Q: A phenylalanine on a helix stands out in the patch that this nanobody is designed to cover. The target is the bacterial glycine cleavage system H protein: MDPAQLKYSASHEWVAVEGETATLGISAFAVKQLTDLVYIELPAVGTQIKTGEPFGEVESVKAVSDLYAPVDGEVLEVNESLQDNLGVLSDDSFGEGWMLKIKLQDPSQVDSLMGQEAYKQHCATG

The starting nanobody is: DVQLVESGGGLVQAGGSLRLSCAASGFTFSTYLMIWGRQAPGKGREWVSGINQEKSTTAYASSVKGRFTISRDNAKNTLYLQMNNLKPEDTALYYCARLTPGEILSYPYWGQGTQVTVSS

A model of the two together, with the target as the first chain:
């Protein structure tokens, strides 16, 4: 996926929209700051996720971090290969490092997320 | 208790100015990265601006760059947003939030918001 076409939240989740569905993951910037990832937990298919609420977690050697839903939706698909190959989160953060595919409850929520330029500026403050 | 209380909103004509304040309490304000966001009617919450702890780095959404200035006073535990040359599309509920340093995936802790209404 092209990072320039994605939307981003302040907590570093990215969203790729395709019609009424979206793909979610965390950015390369976030993975780099977390360092060595050792565990991921993602929700089951059919789970309702809500903006601002955790949908899963990642663990690094430094800390456990929640993954926050950037938009509302229902989980359609989960990348189960991540549990066996966490390295793709760093190697292909915006491609094979995808986490969820969801059905968007309200596609207009995506319009309020950051584009790449705004997101790069957000990252520069931290 | 952590509290963020926004103020300074109101009704203003296009081209006018407002200065928003965000009073922080219940935490060590100077150690947190701070942001402003806004939510227009019928839309999601949009990131507007951010400032680091030392005030050395500021960031702005392209829609407000050059018109808005974020600042903070760590001695007064207060975050500010100076809004100049306001446009009707700036009408929104404006929120401040803190981001915990060192917690890269943490969700912002948002205040309750102050309404800004820009008439044409």
């Amino acid at each position: 996926m092209d990072p320039a076409q994605l939307k981003y939240s302040a907590s570093h989740e990215w969203v790729a929209v395709e019609g009424e569905t979206a793909t979610l993951g965390i950015s390369a910037f976030a993975v780099k700051q977390l360092t060595d990832l050792v565990y991921i937990e993602l929700p089951a298919v059919g789970t309702q996720i809500k903006t601002g609420e955790p949908f899963g977690e990642v663990e690094s050697v430094k800390a456990v971090s929640d993954l926050y839903a950037p938009v509302d939706g229902e989980v359609l698909e989960v990348n189960e290969s991540l549990q066996d190959n966490l390295g793709v989160l760093s190697d292909d953060s915006f491609g094979e490092g995808w986490m969820l595919k969801i059905k968007l409850q309200d596609p207009s929520q995506v319009d309020s997320l950051m584009g790449q330029e705004a997101y790069k500026q957000h990252c520069a403050t931290g | 208790d952590v509290q963020l209380v926004e103020s300074g909103g109101g009704l203003v004509q296009a081209g006018g100015s407002l200065r928003l304040s965000c009073a922080a309490s219940g935490f060590t304000f100077s150690t947190y990265l701070m942001i402003w966001g806004r939510q227009a009617p019928g839309k999601g919450r949009e990131w507007v601006s951010g400032i680091n702890q030392e005030k050395s780095t500021t960031a702005y959404a392209s829609s407000v760059k050059g018109r808005f200035t974020i600042s903070r006073d760590n001695a007064k535990n207060t975050l500010y947003l100076q809004m100049n040359n306001l446009k009707p599309e700036d009408t929104a509920l404006y929120y401040c939030a803190r981001l915990t340093p060192g917690e890269i995936l943490s969700y912002p802790y948002w205040g309750q918001g102050t309404q800004v209404t820009v008439s044409s």

What do the comparisons rest on?

A: Every structure and binding outcome here is computed, not measured. Each candidate makes substitutions in the working design, the best nanobody so far, and is compared with it. Numbering runs sequentially along each chain, with no antibody scheme.

Q: If we swap in Lys55Gly and Gly102Asn, does the binder hold on any differently?

A: Yes, its predicted hold is far weaker. Neither Lys55 in CDR2 nor Gly102 in CDR3 has a steady target contact, yet the candidate has no reliable bound position. The contacts don't explain this.

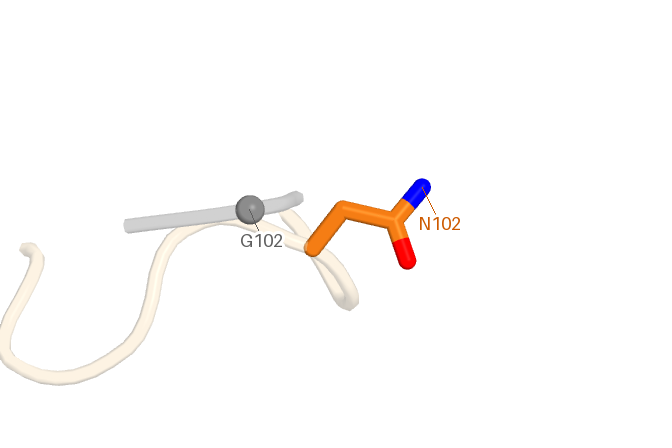
Gly102Asn, with no target residue near enough to draw; close-ups show old side chains gray, new ones orange and target residues blue. The close-ups each come from a single predicted structure, whose polar contacts are dashed; the text follows the consensus of the predictions, so the two can differ.

Q: Is the Leu33Ser, Pro108Val candidate a stronger binder?

A: No, it is predicted to be much weaker, with no dependable pose. Leu33 in CDR1 rests against target Thr125, and Pro108 in CDR3 grazes target Ala10. Serine may offer too little nonpolar surface, or losing proline may loosen the loop.

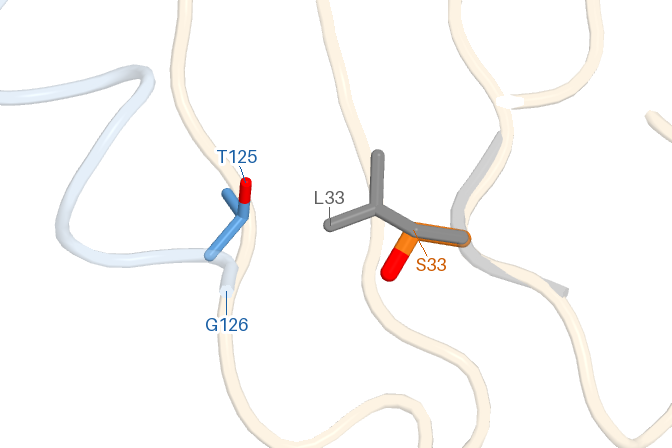
Leu33Ser overlaid on the working design's pose, with target Thr125 and Gly126.

Q: Is Ile51Leu with Asn52Met a gain or a loss for binding?

A: A large predicted loss. In CDR2, Asn52 lies against target Thr125, which Ile51 only brushes. The candidate cannot be placed with confidence, perhaps because methionine outgrows the space of a short amide, or leucine shifts the loop's base.

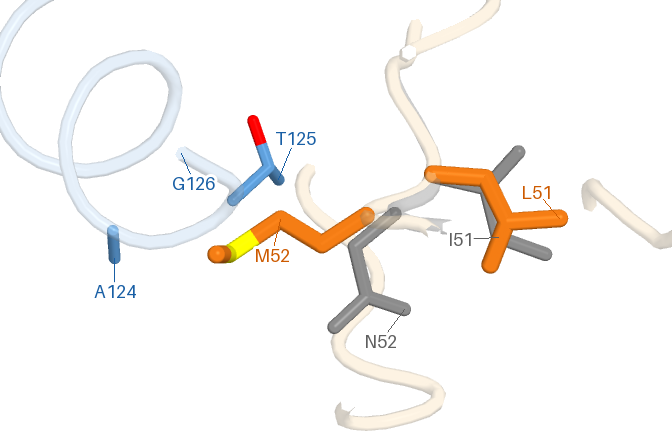
Asn52Met and Ile51Leu overlaid on the working pose, with target Ala124, Thr125 and Gly126.

Q: Judge Thr58Ala with Ser106Thr: does binding drop?

A: Yes, computed binding drops. Thr58 in CDR2 skims target Thr125, and Ser106 in CDR3 skims target Ser11 and Tyr68. Such faint contacts hardly explain why the pose becomes uncertain.

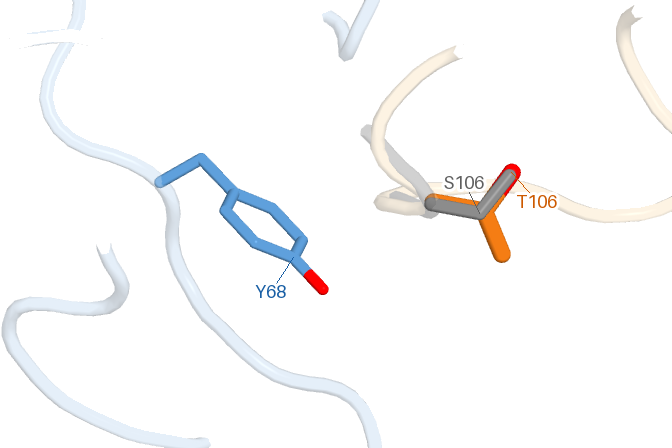
Ser106Thr beside target Tyr68.

Q: Assess whether Leu105Tyr with Tyr107Phe damages binding.

A: It does; predicted binding suffers badly, and no clear pose remains. In CDR3, Leu105 nestles against target Ile26, Leu34 and Ser65, while Tyr107 meets target Gly52 and Tyr68. A ring at 105 may be too bulky, though the hydroxyl lost at 107 could also matter.

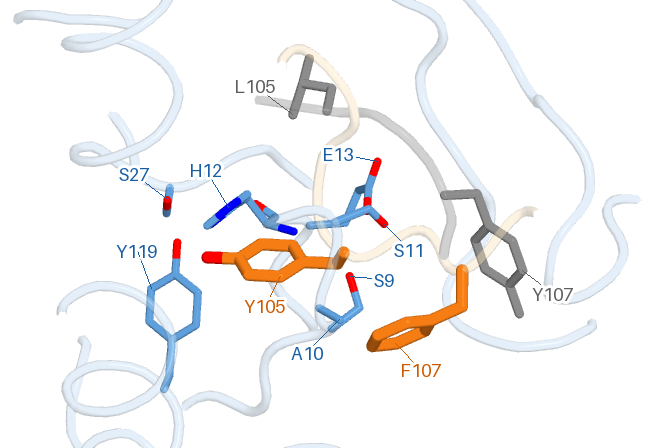
Leu105Tyr and Tyr107Phe overlaid on the working pose, with target residues including Ser11, His12 and Glu13.

Q: With Thr58Tyr and Leu105Phe swapped in, does the hold change?

A: Yes, the modelled hold is far weaker and the placement unreliable. A rigid ring again replaces the leucine lying against target Ile26, Leu34 and Ser65, suggesting that shape matters there as well as hydrophobicity. Tyrosine at 58 might also crowd target Thr125.

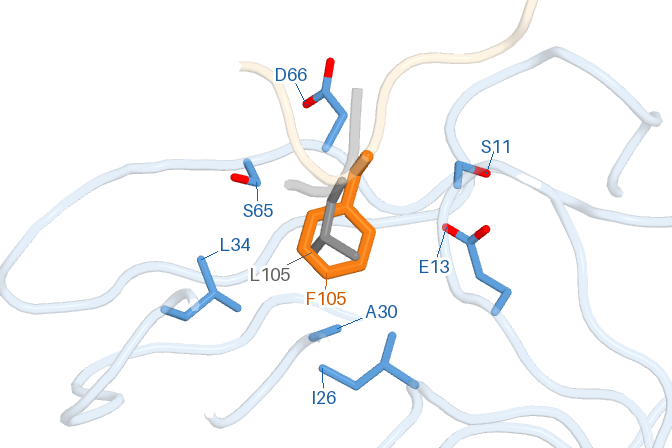
Leu105Phe among target residues including Ile26, Leu34 and Ser65.

Q: Does Leu33Gln with Leu99Glu make a stronger binder?

A: No, a far weaker one by prediction, without a settled pose. Leu33 leans on target Thr125, and Leu99 in CDR3 just reaches target His122. Both become polar, and burying an amide or a charge without a partner may be costly.

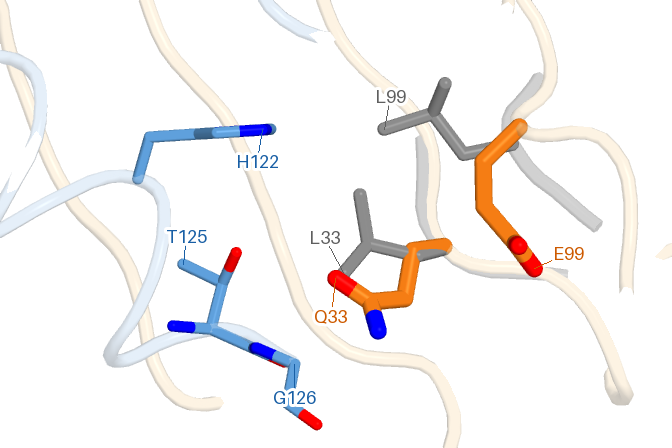
Leu33Gln and Leu99Glu overlaid on the working pose, with target His122, Thr125 and Gly126.

Q: Is Thr57Ile with Thr100Asp a gain or a loss?

A: A predicted gain, and both enter the working design. Ile57 in CDR2 covers target Ala124 and Thr125 as threonine does, and its larger nonpolar surface may suit their methyl groups. Position 100 in CDR3 has no steady contact before or after, but the credit cannot be assigned to either substitution alone.

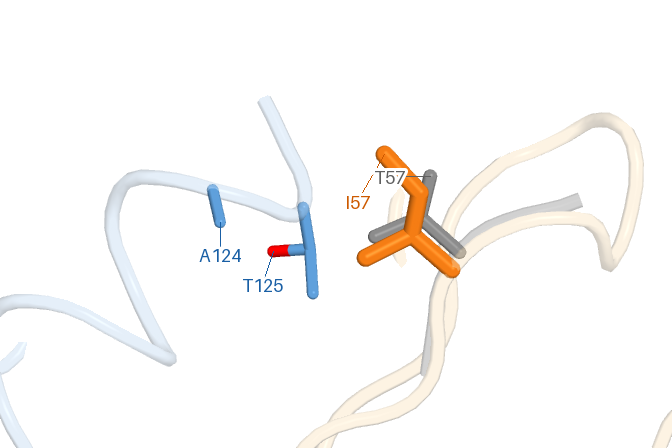
Thr57Ile beside target Ala124 and Thr125.

Q: Judge Ala59Asn with Pro108Val: does binding drop?

A: Yes, it drops steeply in the prediction, leaving no trustworthy pose. Ala59 in CDR2 sits against target Gln121, where asparagine may not fit. Pro108Val, near target Ala10, also features in an earlier loss, so either could be responsible.

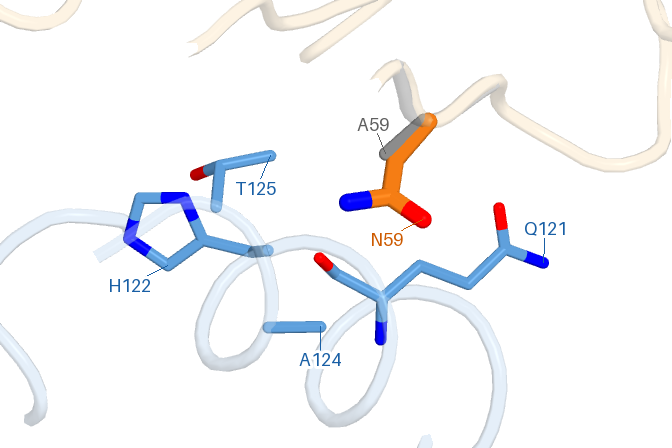
Ala59Asn overlaid on the working pose, with target Gln121, His122, Ala124 and Thr125.

Q: Assess whether Ile51Leu with Ala59Ser damages binding.

A: It does; computed binding suffers greatly, and the pose is unresolved. Serine adds only a hydroxyl, so the spot against target Gln121 may prefer a plain methyl. However, Ile51Leu, near target Thr125, is also a repeat suspect.

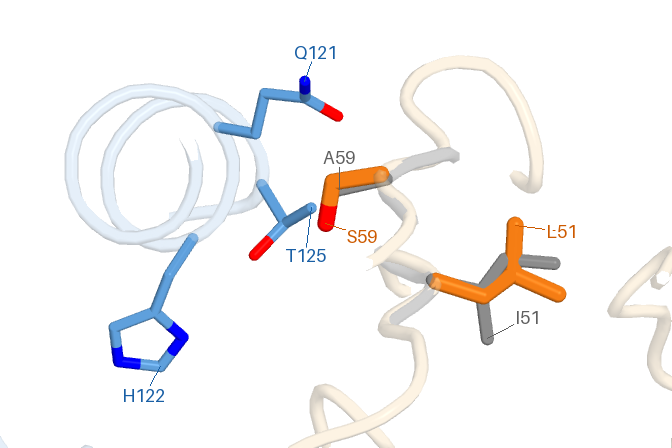
Ala59Ser and Ile51Leu overlaid on the working pose, with target Gln121, His122 and Thr125.

Q: If we swap in Leu99Ile and Tyr107Pro, is the hold any different?

A: Yes, it is predicted to be far poorer, with no convincing placement. Proline removes the aromatic ring facing target Gly52 and Tyr68 and constrains the backbone, which may distort CDR3. Isoleucine at 99 also moves a branch point near target His122.

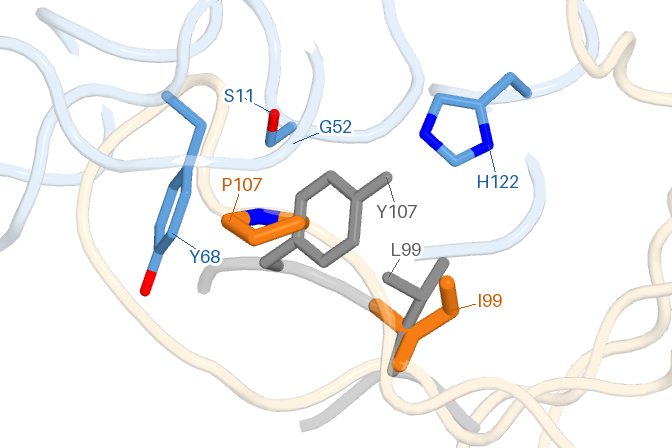
Leu99Ile and Tyr107Pro overlaid on the working pose, with target Ser11, Gly52, Tyr68 and His122.

Q: Is the Glu54Asp, Gly102Asn candidate a stronger binder?

A: Yes, it is predicted to be stronger, and both are kept. The CDR2 acid shortens and CDR3 loses a flexible glycine, but neither position steadily touches the target before or after. Contacts offer no explanation; an effect on loop shape is possible.

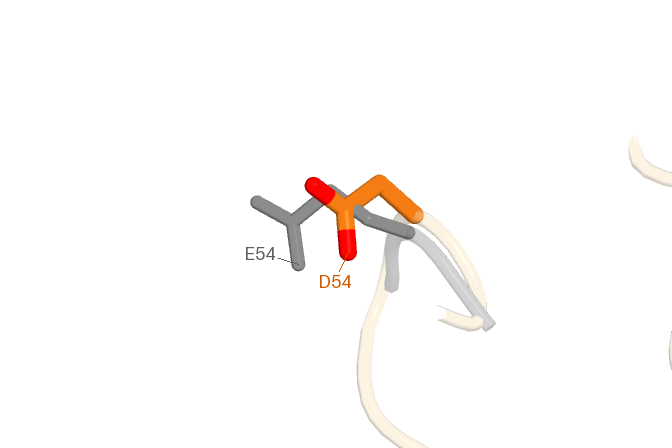
Glu54Asp, with no target residue near enough to draw.

Q: Is Lys55Gly with Tyr107Leu a gain or a loss?

A: A computed gain, and both carry forward. Leu107 keeps the contacts with target Gly52 and Tyr68, so a ring seems unnecessary, while position 55 still has no steady contact. Binder Pro108 now settles against target Ala10, although Ile57 leaves target Ala124 and Leu105 leaves target Ile26. The working design now contains both substitutions from the first candidate, suggesting that their effects depend on the surrounding sequence.

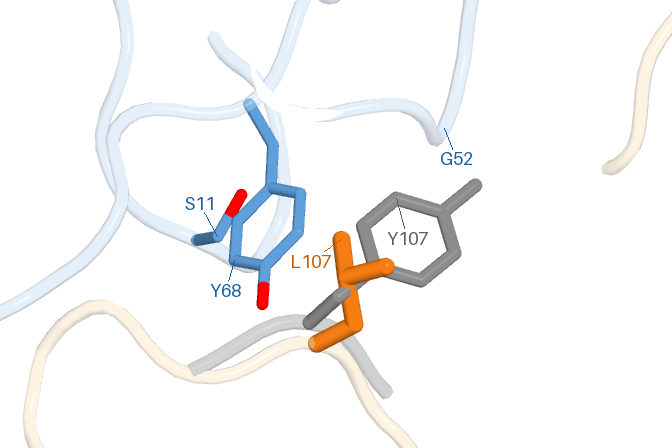
Tyr107Leu beside target Ser11, Gly52 and Tyr68.

Q: Judge Leu107Met with Pro108Gly: does binding drop?

A: Yes, predicted binding drops sharply. Met107 retains target Tyr68 but loses Gly52, Gly108 gives up target Ala10, and binder Ile104 slips off target Ala30. Two more flexible residues may leave CDR3 less firmly seated.

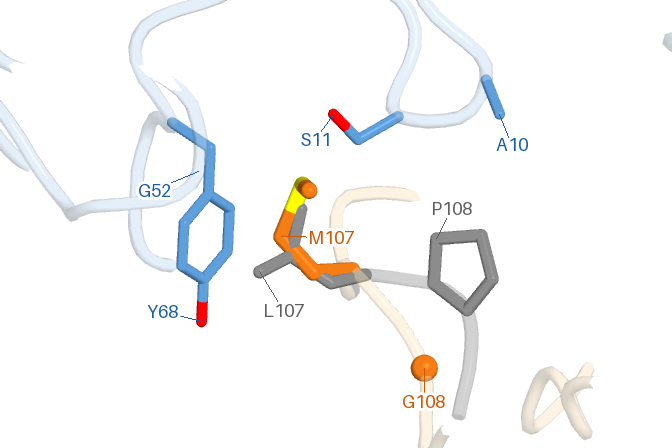
Leu107Met and Pro108Gly with target Ala10, Ser11, Gly52 and Tyr68.

Q: Assess whether Ile104Leu with Ser106Phe damages binding.

A: It does; modelled binding suffers severely, and the pose is in doubt. Ile104 in CDR3 fits among target His12, Ala30, Gln33, Leu34 and that prominent phenylalanine, Phe29. Leucine's different branching may fit poorly, or the new ring at 106 may crowd target Ser11 and Tyr68.

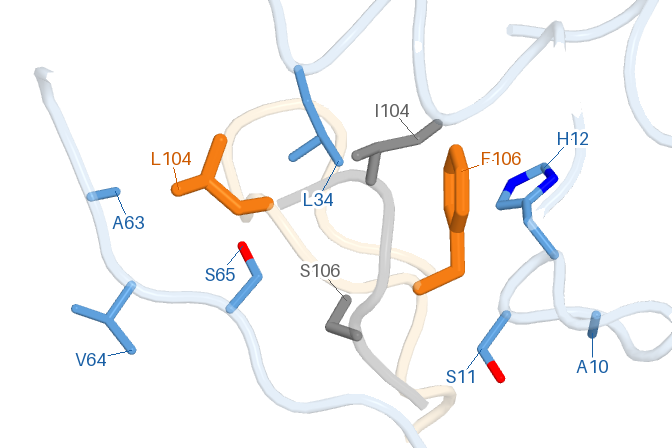
Ser106Phe and Ile104Leu overlaid on the working pose, with target residues including Ser11, His12 and Leu34.

Q: If we swap in Asn52Asp and Ala59Met, does the hold change?

A: Yes, it is expected to weaken greatly, with no reliable pose. Aspartate puts a charge where a neutral amide meets target Thr125, and methionine may overfill alanine's place against target Gln121.

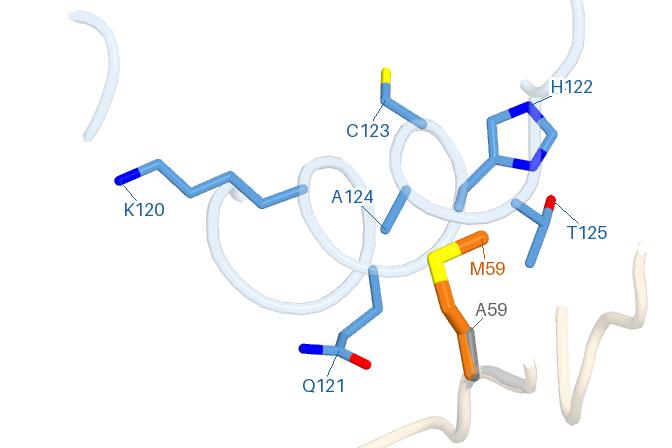
Ala59Met overlaid on the working pose, with target Lys120 through Thr125.

Q: Does Ser106Val with Leu107His make a stronger binder?

A: No, it is predicted to be much weaker, and its position is uncertain. Histidine brings polarity to leucine's contact with target Gly52 and Tyr68, while valine replaces a small polar residue near target Ser11. Either may unsettle the loop.

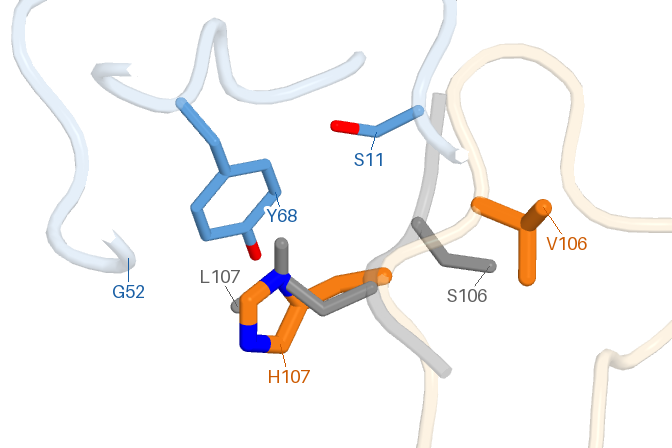
Leu107His and Ser106Val with target Ser11, Gly52 and Tyr68.

Q: Is Leu105Thr with Leu107Trp a gain or a loss?

A: A heavy predicted loss, with no firm placement. Threonine may be too short and polar to replace leucine against target Leu34 and Ser65, and tryptophan may be too broad beside target Gly52 and Tyr68.

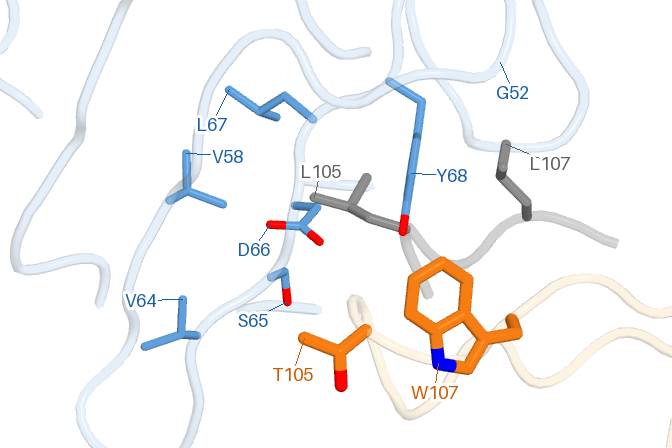
Leu105Thr and Leu107Trp overlaid on the working pose, with target residues including Gly52, Ser65 and Tyr68.

Q: Which design comes out best overall?

A: The one carrying Glu54Asp, Lys55Gly, Thr57Ile, Thr100Asp, Gly102Asn and Tyr107Leu. It is predicted to bind far better than the start, with a confidently modelled interface. Its sequence is: DVQLVESGGGLVQAGGSLRLSCAASGFTFSTYLMIWGRQAPGKGREWVSGINQDGSITAYASSVKGRFTISRDNAKNTLYLQMNNLKPEDTALYYCARLDPNEILSLPYWGQGTQVTVSS

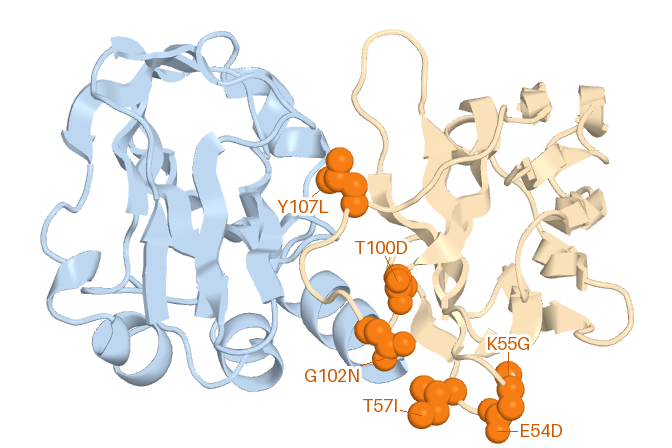
The whole final complex, target pale blue and binder pale orange, with side chains that differ from the start as orange spheres.

Q: What does this target want from a binder?

A: The predictions favor branched aliphatic side chains in CDR3: Ile104 in the hollow around target Phe29, Leu105 against target Leu34 and Ser65, and Leu107 against target Gly52 and Tyr68. Next to them, rigid Pro108 meets target Ala10.

Along the target's last helix and tail, they favor small Ala59 at target Gln121, neutral Asn52 and nonpolar Ile57 at target Thr125, and Leu33 at target Gly126. The unvaried framework contributes too: Trp47 lies across target Met114, Ala118, Gln121 and His122, and Gly44 makes a backbone hydrogen bond to target Ser112.

They disfavor rings at binder position 105, larger residues at 59 and 106, polar residues at 33, and losing Pro108. Because every candidate pairs two substitutions, each of these preferences remains an inference.